User: How can a nanobody grip a site that mixes acidic side chains, hydrophobic ones and the exposed backbone of a strand? The target is an ABM domain-containing protein from Chloroflexota.

Target sequence: MISLHVYFNPKSGHEKSLENGISEKWITAMAKQKGFLKAVLLKKFEDSSLIKAGGKTPENVFEVISYWNSEEERLAWVAKPIHDQVFNPLIEISEEVSFTLQNVKHVWKF

Starting nanobody: QVQLQESGGGLVQAGGSLRLTCALSERLSSSWLLGWFRQPPGKEREFVASLYGSRAVTHYTDSVKGRFTISRDNAENTLYLQMNSLKTEDTAVYYCAASRSVFSRKEKRYDYWGQGTQVTVSS

A model of the two together, with the target as the first chain:
């Protein structure tokens, strides 16, 4: 099991449209894919509250974490034309987009 | 080490065409974000175009859409900028650049840069 972390900074005036495009288009298509497990859309915590808590301020406004059974299945999704159809419009309204991958070592259920 | 080198700049009349070439070191894979930036006389360096991934997903600044085309030849390790219908406003030093990002319009997100090639568009 792996996690994909995608980081977004919207173009000025496009924060709401980017959030909507992520949830309504990109995640909706992703959730239908073989090997998809779950996704979480995160928005940056309020800066002054995070600084008061002693936390590091992230450079991204949004983070999407998706969990996949395997990297092979995630790559199969990325290779599909529907991936570009739902993801490329998000890039067009962004200043920056980046990602990283991590291995899921353990999951705790309570 | 990652290395980039531009060529193909020169003097051209307005309405003309040029093709810029960026030689990429063998360490650059198809998973890199590749970009063209330009620095007009007396101005800061600005984003022109980018290309990402094996499917060559492209993005352009508005002022060059429909006139400029970014492309890559993976076999030759070469990035191109085809510039058509050139305007005097396109006069600049053109730079190719590389990043580990998916997309950025900001020069600070590009870690590797060429030395630049001059493009001068005369009226």
């Amino acid at each position: 099991m792996i996690s994909l972390h995608v980081y977004f900074n919207p173009k000025s005036g496009h924060e709401k449209s980017l959030e909507n495009g992520i949830s309504e288009k990109w995640i909706t298509a992703m959730a239908k894919q073989k090997g998809f497990l779950k996704a979480v859309l995160l928005k940056k915590f309020e800066d002054s509250s995070l600084i008061k808590a002693g936390g590091k301020t992230p450079e991204n406004v949004f983070e999407v974490i998706s969990y996949w059974n395997s990297e092979e299945e995630r790559l199969a999704w990325v290779a599909k034309p529907i991936h570009d159809q739902v993801f490329n419009p998000l890039i067009e309204i962004s200043e920056e987009v980046s990602f990283t991958l991590q291995n899921v070592k353990h999951v705790w259920k309570f | 080490q990652v290395q980039l080198q531009e060529s193909g700049g020169g003097l051209v009349q307005a309405g003309g065409s040029l093709r810029l070439t960026c030689a990429l070191s063998e360490r650059l894979s198809s998973s890199w974000l590749l970009g063209w930036f330009r620095q007009p006389p007396g101005k800061e360096r600005e984003f022109v175009a980018s290309l990402y991934g094996s499917r060559a997903v492209t993005h352009y600044t508005d002022s060059v859409k429909g006139r400029f085309t970014i492309s890559r030849d993976n076999a030759e390790n070469t990035l191109y900028l085809q510039m058509n219908s050139l305007k005097t406003e396109d006069t600049a030093v053109y730079y190719c650049a590389a990043s580990r990002s998916v997309f950025s319009r900001k020069e600070k997100r590009y870690d590797y840069w060429g030395q630049g090639t001059q493009v001068t568009v005369s009226s």

Advisor: It has to complement all three. Initially, CDR2 meets the target's helical surface from Val78 to Glu92, while CDR3 runs along the target's Glu95 to Phe99 strand. Numbering is sequential along each chain, not by an antibody scheme. All structures and outcomes here are computed predictions, untested by experiment.

User: Does the R109S candidate lose or gain affinity?

Advisor: Neither, as predicted. In CDR3, Arg109 forms salt bridges with the target's Glu59 and Glu96, while serine only hydrogen-bonds to Glu96. Those bridges seem dispensable, and the starting sequence remains the working design.

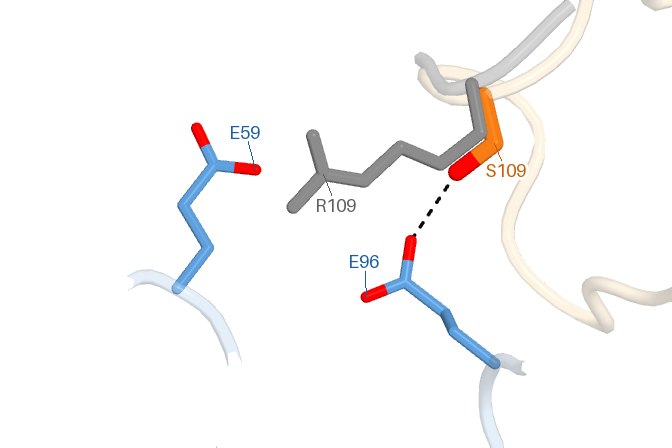
R109S near the target's Glu59 and Glu96, with the old side chain gray, the new one orange and target residues blue. Throughout, dashed lines are the polar contacts of just the one model drawn; the text counts only contacts that most of the models share.

User: Assume R105I is introduced. Is binding predicted to drop?

Advisor: Yes, sharply. CDR3's Arg105 lies near the target's like-charged Lys11 and shares a backbone hydrogen bond with its Glu95. Isoleucine removes that repulsion, yet yields no reliable pose. A hydrophobic residue may suit these charged surroundings poorly.

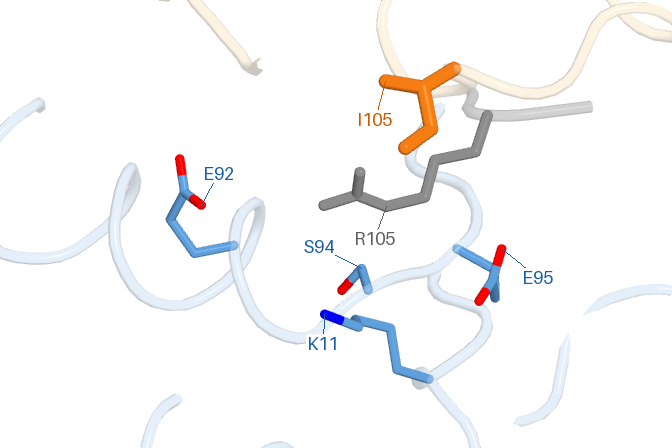
R105I overlaid on the earlier pose, near the target's Lys11 and Glu95.

User: Is K106G bad news for binding?

Advisor: Yes, very bad in the model. Lys106 rests against the target's Glu96, and with glycine the placement becomes uncertain. Losing that contact or loosening CDR3 could be responsible.

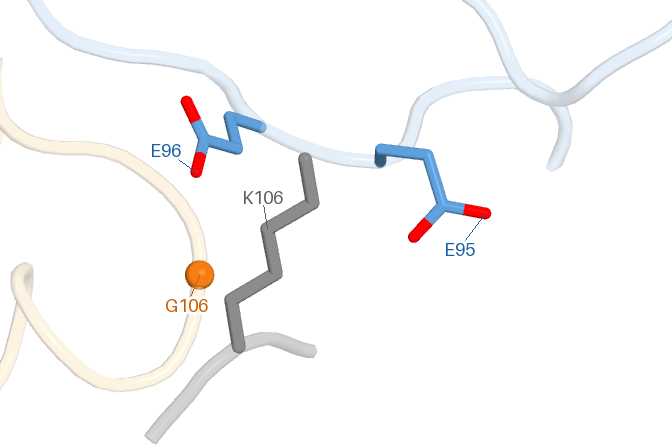
K106G on the earlier pose, beside the target's Glu95 and Glu96.

User: Does R109K gain or lose affinity?

Advisor: Predicted affinity holds level, so Arg109 stays. Lysine keeps the salt bridge to the target's Glu59 and touches Glu96 without bridging to it, again suggesting a tolerant position.

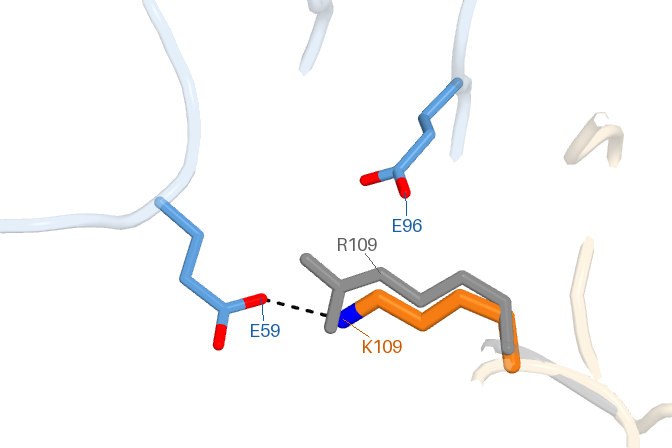
R109K with the target's Glu59 and Glu96.

User: Suppose we make H59R/F103L/R105W. Does binding fall?

Advisor: Yes, it is predicted to fall. CDR2's His59 touches the target's Ile91 and hydrogen-bonds to Glu92, while CDR3's Phe103 lies against the target's Ile91 and Glu95. With these and Arg105 replaced, no dependable pose emerges, and the blame cannot be divided.

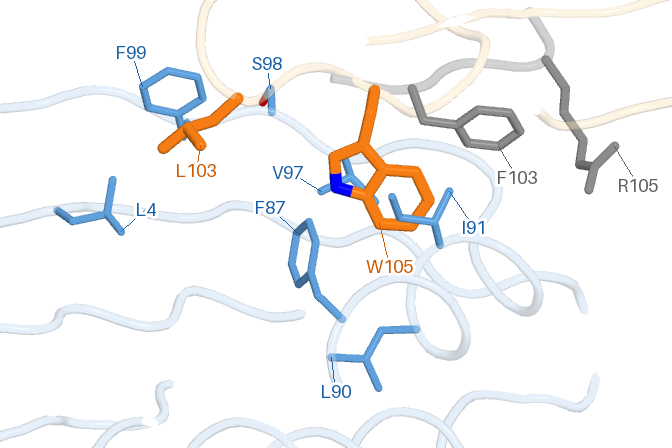
F103L/R105W on the earlier pose, with the target's Phe87, Ile91 and Val97.

User: Is Y52F/S101D/S104N bad for binding?

Advisor: Yes, a large loss is predicted, with no settled pose. CDR2's Tyr52 grazes the target's Phe99. In CDR3, Ser101 hydrogen-bonds to the target's Val97 backbone, and Ser104 brushes Glu95 and Glu96. Aspartate near these acids could be repelled, but that mutation is not isolated.

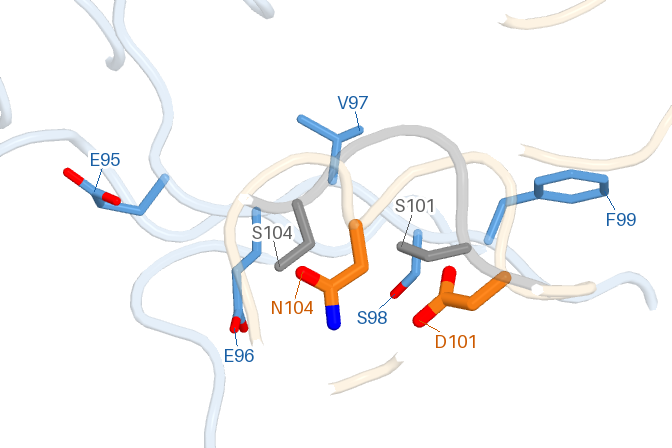
S101D/S104N on the earlier pose, along the target's Glu95 to Phe99.

User: Does R55T lose or gain affinity?

Advisor: It loses predicted affinity. CDR2's Arg55 hydrogen-bonds to the target's Val78 backbone, touches Ala79 and forms a salt bridge with Asp84. Short, neutral threonine leaves the pose uncertain, suggesting that a positive charge reaching this patch helps.

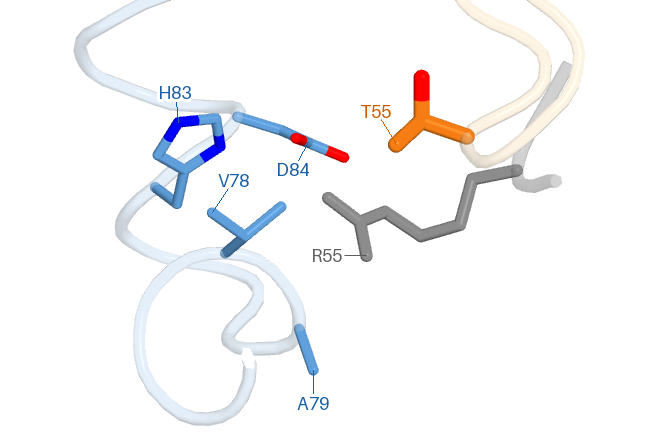
R55T on the earlier pose, near the target's Val78, Ala79 and Asp84.

User: Assume S101Y is introduced. Is binding expected to drop?

Advisor: No, it is predicted to rise greatly, and this becomes the working design. Serine's hydrogen bond to the target's Val97 gives way to tyrosine lying against Glu96 and Ser98. The binder's Ser104 also settles against that glutamate. The broad ring probably covers the strand better.

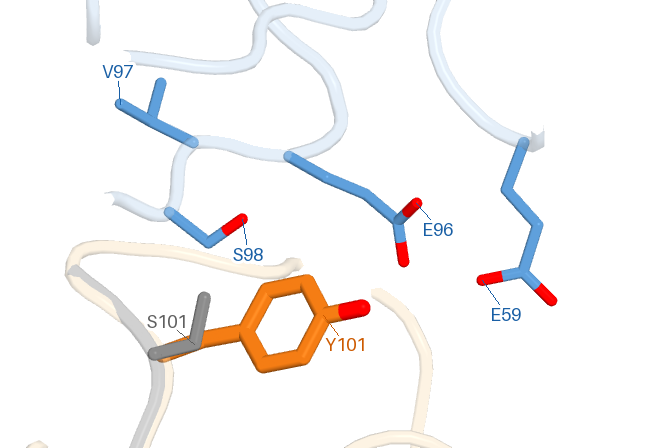
S101Y with the target's Glu96, Val97 and Ser98.

User: Is R55N/F103Y/R109N bad news for the working design?

Advisor: Yes, predicted binding is much weaker. Arg55, now bonded to the target's Ala79 backbone, becomes an asparagine bonded to Asp84. Tyr103 adds contact with the target's Ser94, and Asn109 trades both salt bridges for a hydrogen bond to Glu96. That glutamate gains a bridge from the binder's Lys106 but loses packing from Ser104. Shedding two arginines may hurt, though no culprit is isolated.

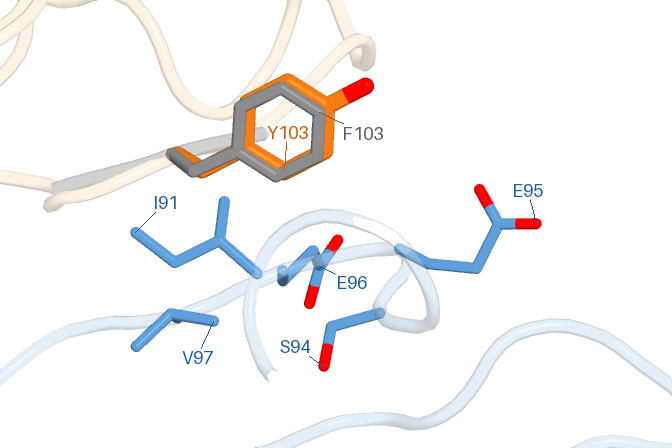
F103Y with the target's Ile91, Ser94 and Glu95.

User: Does Y101D gain or lose affinity?

Advisor: It loses a great deal in the prediction. Aspartate still touches the target's Ser98, but both it and the binder's Lys106 lose contact with Glu96. Repulsion between the acids is plausible.

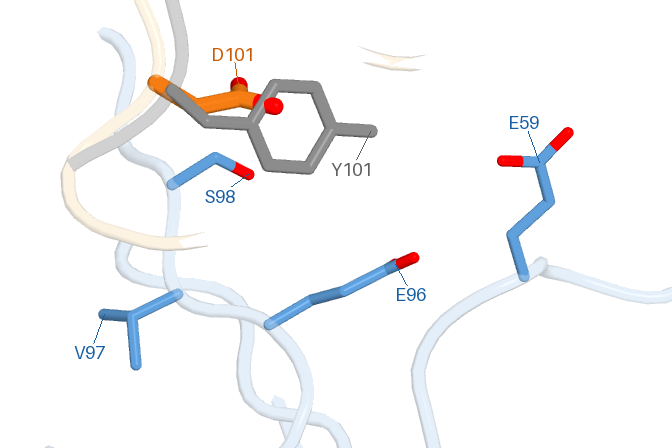
Y101D near the target's Glu59, Glu96 and Ser98.

User: With Y101I, does binding drop?

Advisor: Yes, a drop is predicted. Isoleucine keeps the contact with the target's Ser98 but misses Glu96, which also loses its hydrogen bond from the binder's Ser104 and contact with Lys106. Hydrophobicity alone apparently cannot replace tyrosine's reach.

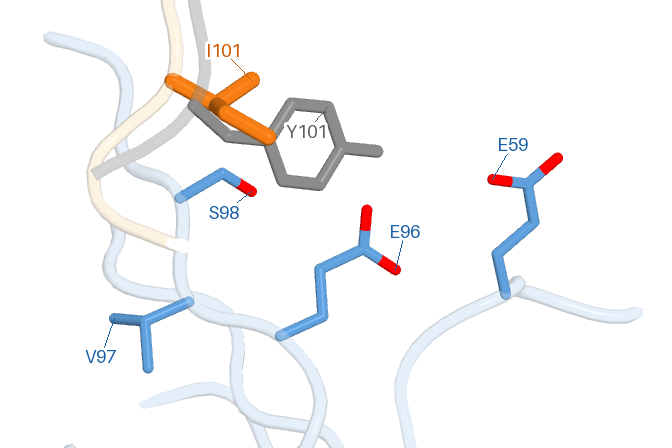
Y101I near the target's Glu96 and Ser98.

User: Is Y52S/R55E/F103D bad for binding?

Advisor: Yes, the predicted loss is severe, with no trustworthy pose. It removes rings near the target's Phe99 and Ile91 and reverses a charge beside its Asp84. Any of these could contribute.

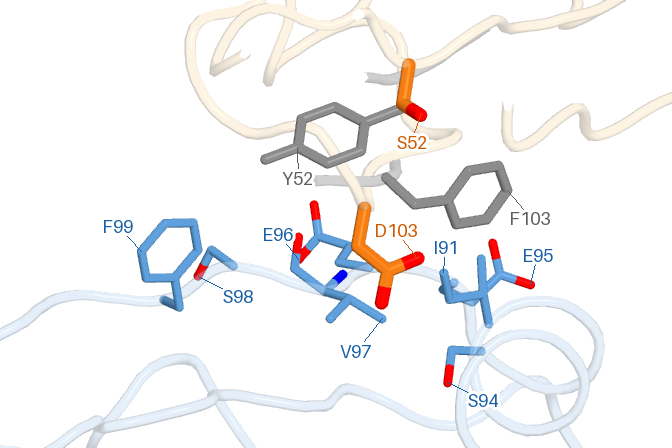
Y52S/F103D on the earlier pose, with the target's Ile91, Glu95 and Phe99.

User: Does V102A/F103V/R109N lose or gain affinity?

Advisor: It loses heavily in the model and cannot be placed reliably. CDR3's Val102 touches the target's Ile91, Val97 and Phe99, and both it and Phe103 pair with Val97's backbone. Shrinking both while removing Arg109's bridges may leave too little grip.

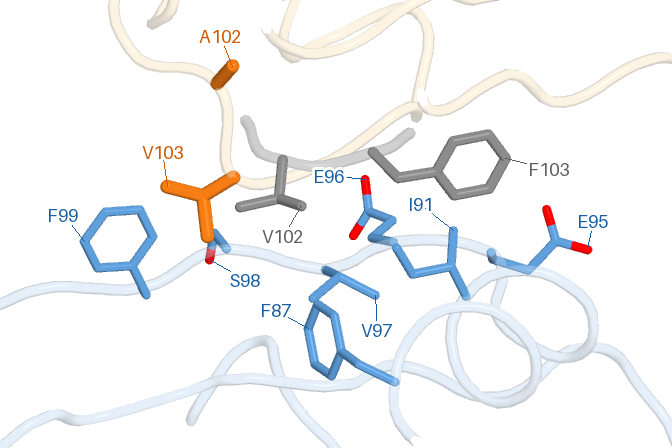
V102A/F103V on the earlier pose, with the target's Ile91, Val97 and Phe99.

User: Suppose S104K is introduced. Does binding fall?

Advisor: Yes, steeply, as predicted. Ser104 nestles against the target's Glu96 and hydrogen-bonds to it. Lysine offers a complementary charge but gives no convincing pose, perhaps because it is too long.

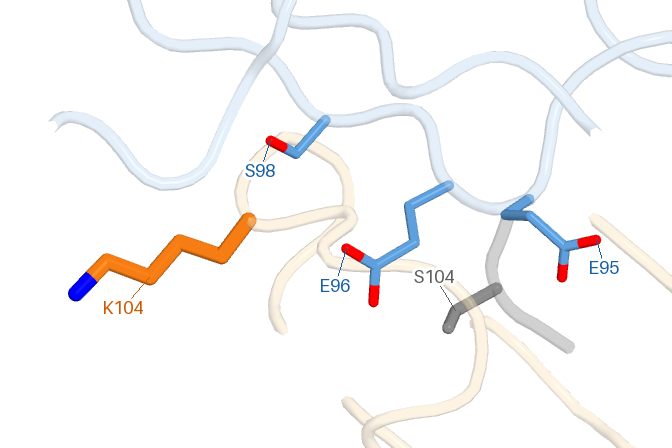
S104K on the earlier pose, near the target's Glu95, Glu96 and Ser98.

User: Is V102A alone bad news?

Advisor: No, it is predicted to be neutral, and Val102 stays. Alanine loses the target's Ile91 and Phe99 but keeps its contact and backbone bond with Val97, while the binder's Lys106 gains a bridge to Glu96. Backbone pairing may matter more than bulk here.

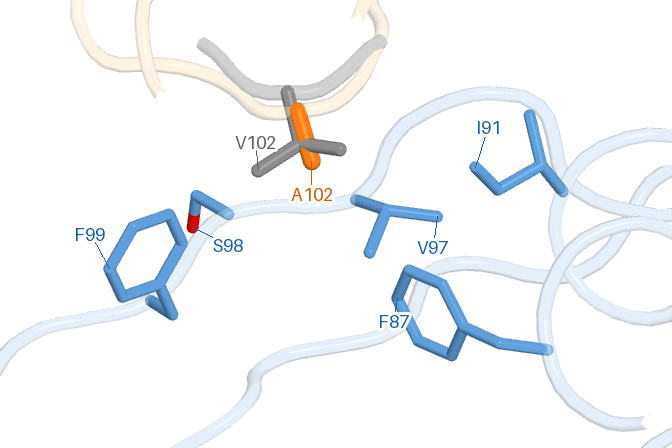
V102A with the target's Ile91, Val97 and Phe99.

User: Does S54R/R55V/F103E gain or lose affinity?

Advisor: It gains greatly in predicted affinity and becomes the working design. CDR2's Ser54 has no lasting contact, whereas Arg54 bonds to the target's Val78 and Ala79 backbone and bridges to Asp84. Val55 gives up that patch, and its backbone bonds to the target's Asn88. Glu103 keeps the backbone pairing and touches the target's Ile91 and Val97. The binder's Tyr52 and Val57 also close onto Ile91. Arg54 seems to inherit Arg55's role, but the credit belongs to the set.

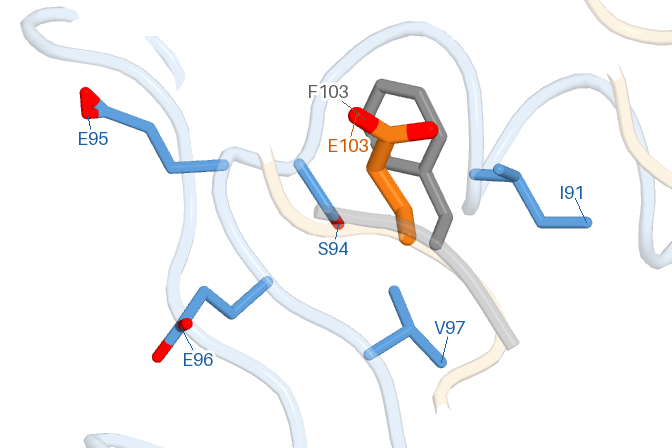
F103E with the target's Ile91, Glu95 and Val97.

User: Assume E103Q is introduced. Is binding predicted to drop?

Advisor: No, it is predicted to rise, so the mutation carries forward. Glutamine keeps the same contacts with the target's Ile91 and Val97. The binder's His59 gains a hydrogen bond to the target's Ser94 backbone, and Arg105 a salt bridge to Glu95. Removing a negative charge near the acidic strand probably helps.

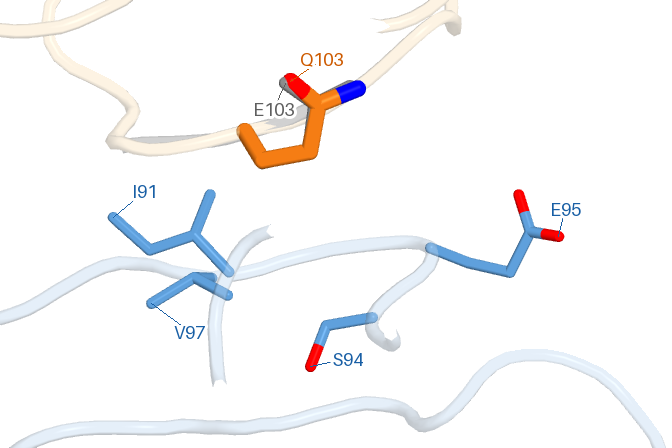
E103Q with the target's Ile91, Ser94, Glu95 and Val97.

User: Is R105L bad for binding?

Advisor: Yes, very bad in the prediction. Leucine cannot make Arg105's salt bridge to the target's Glu95, and the pose becomes uncertain. As with isoleucine, a hydrophobic side chain seems ill suited here.

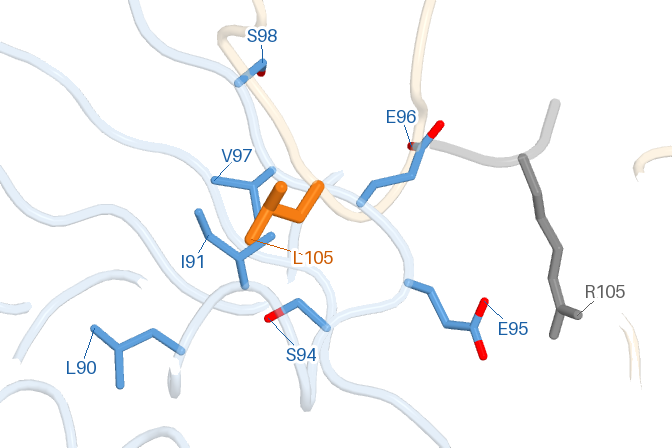
R105L on the earlier pose, near the target's Ser94, Glu95 and Glu96.

User: Which design is best overall?

Advisor: The one carrying S54R/R55V/S101Y/F103Q, which has a confidently modelled interface and is predicted to bind far better than the start.

Final nanobody: QVQLQESGGGLVQAGGSLRLTCALSERLSSSWLLGWFRQPPGKEREFVASLYGRVAVTHYTDSVKGRFTISRDNAENTLYLQMNSLKTEDTAVYYCAASRYVQSRKEKRYDYWGQGTQVTVSS

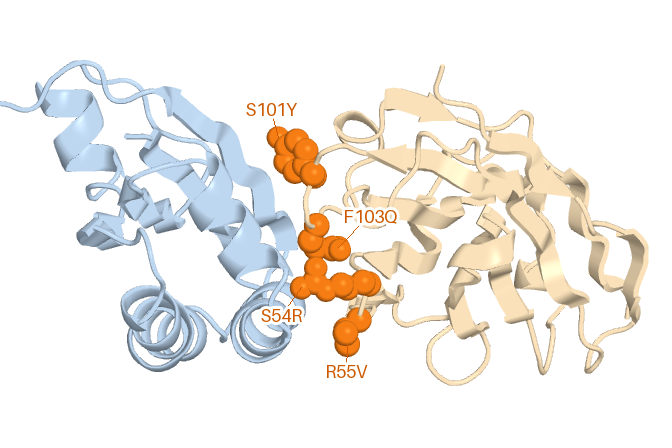
The final complex, with the target pale blue, the binder pale orange and side chains that differ from the start as orange spheres.

User: What does this target want from a binder?

Advisor: In CDR2, the predictions favor an arginine reaching the target's Asp84 and nearby backbone, from position 54 in the best design. The binder's Tyr52, Val57 and His59 gather around the target's Ile91, though none is varied alone.

In CDR3, they favor tyrosine at 101, backbone pairing from 102 and 103 to the target's Val97, and neutral glutamine over glutamate at 103. Small Ser104 and positive Arg105 and Lys106 suit the target's Glu95 and Glu96. There is some freedom at 102, which tolerates alanine, and at 109, which tolerates serine or lysine.

They argue against aspartate or isoleucine at 101, lysine at 104, hydrophobic residues at 105, glycine at 106, and removing the arginine facing the target's Asp84 without supplying another.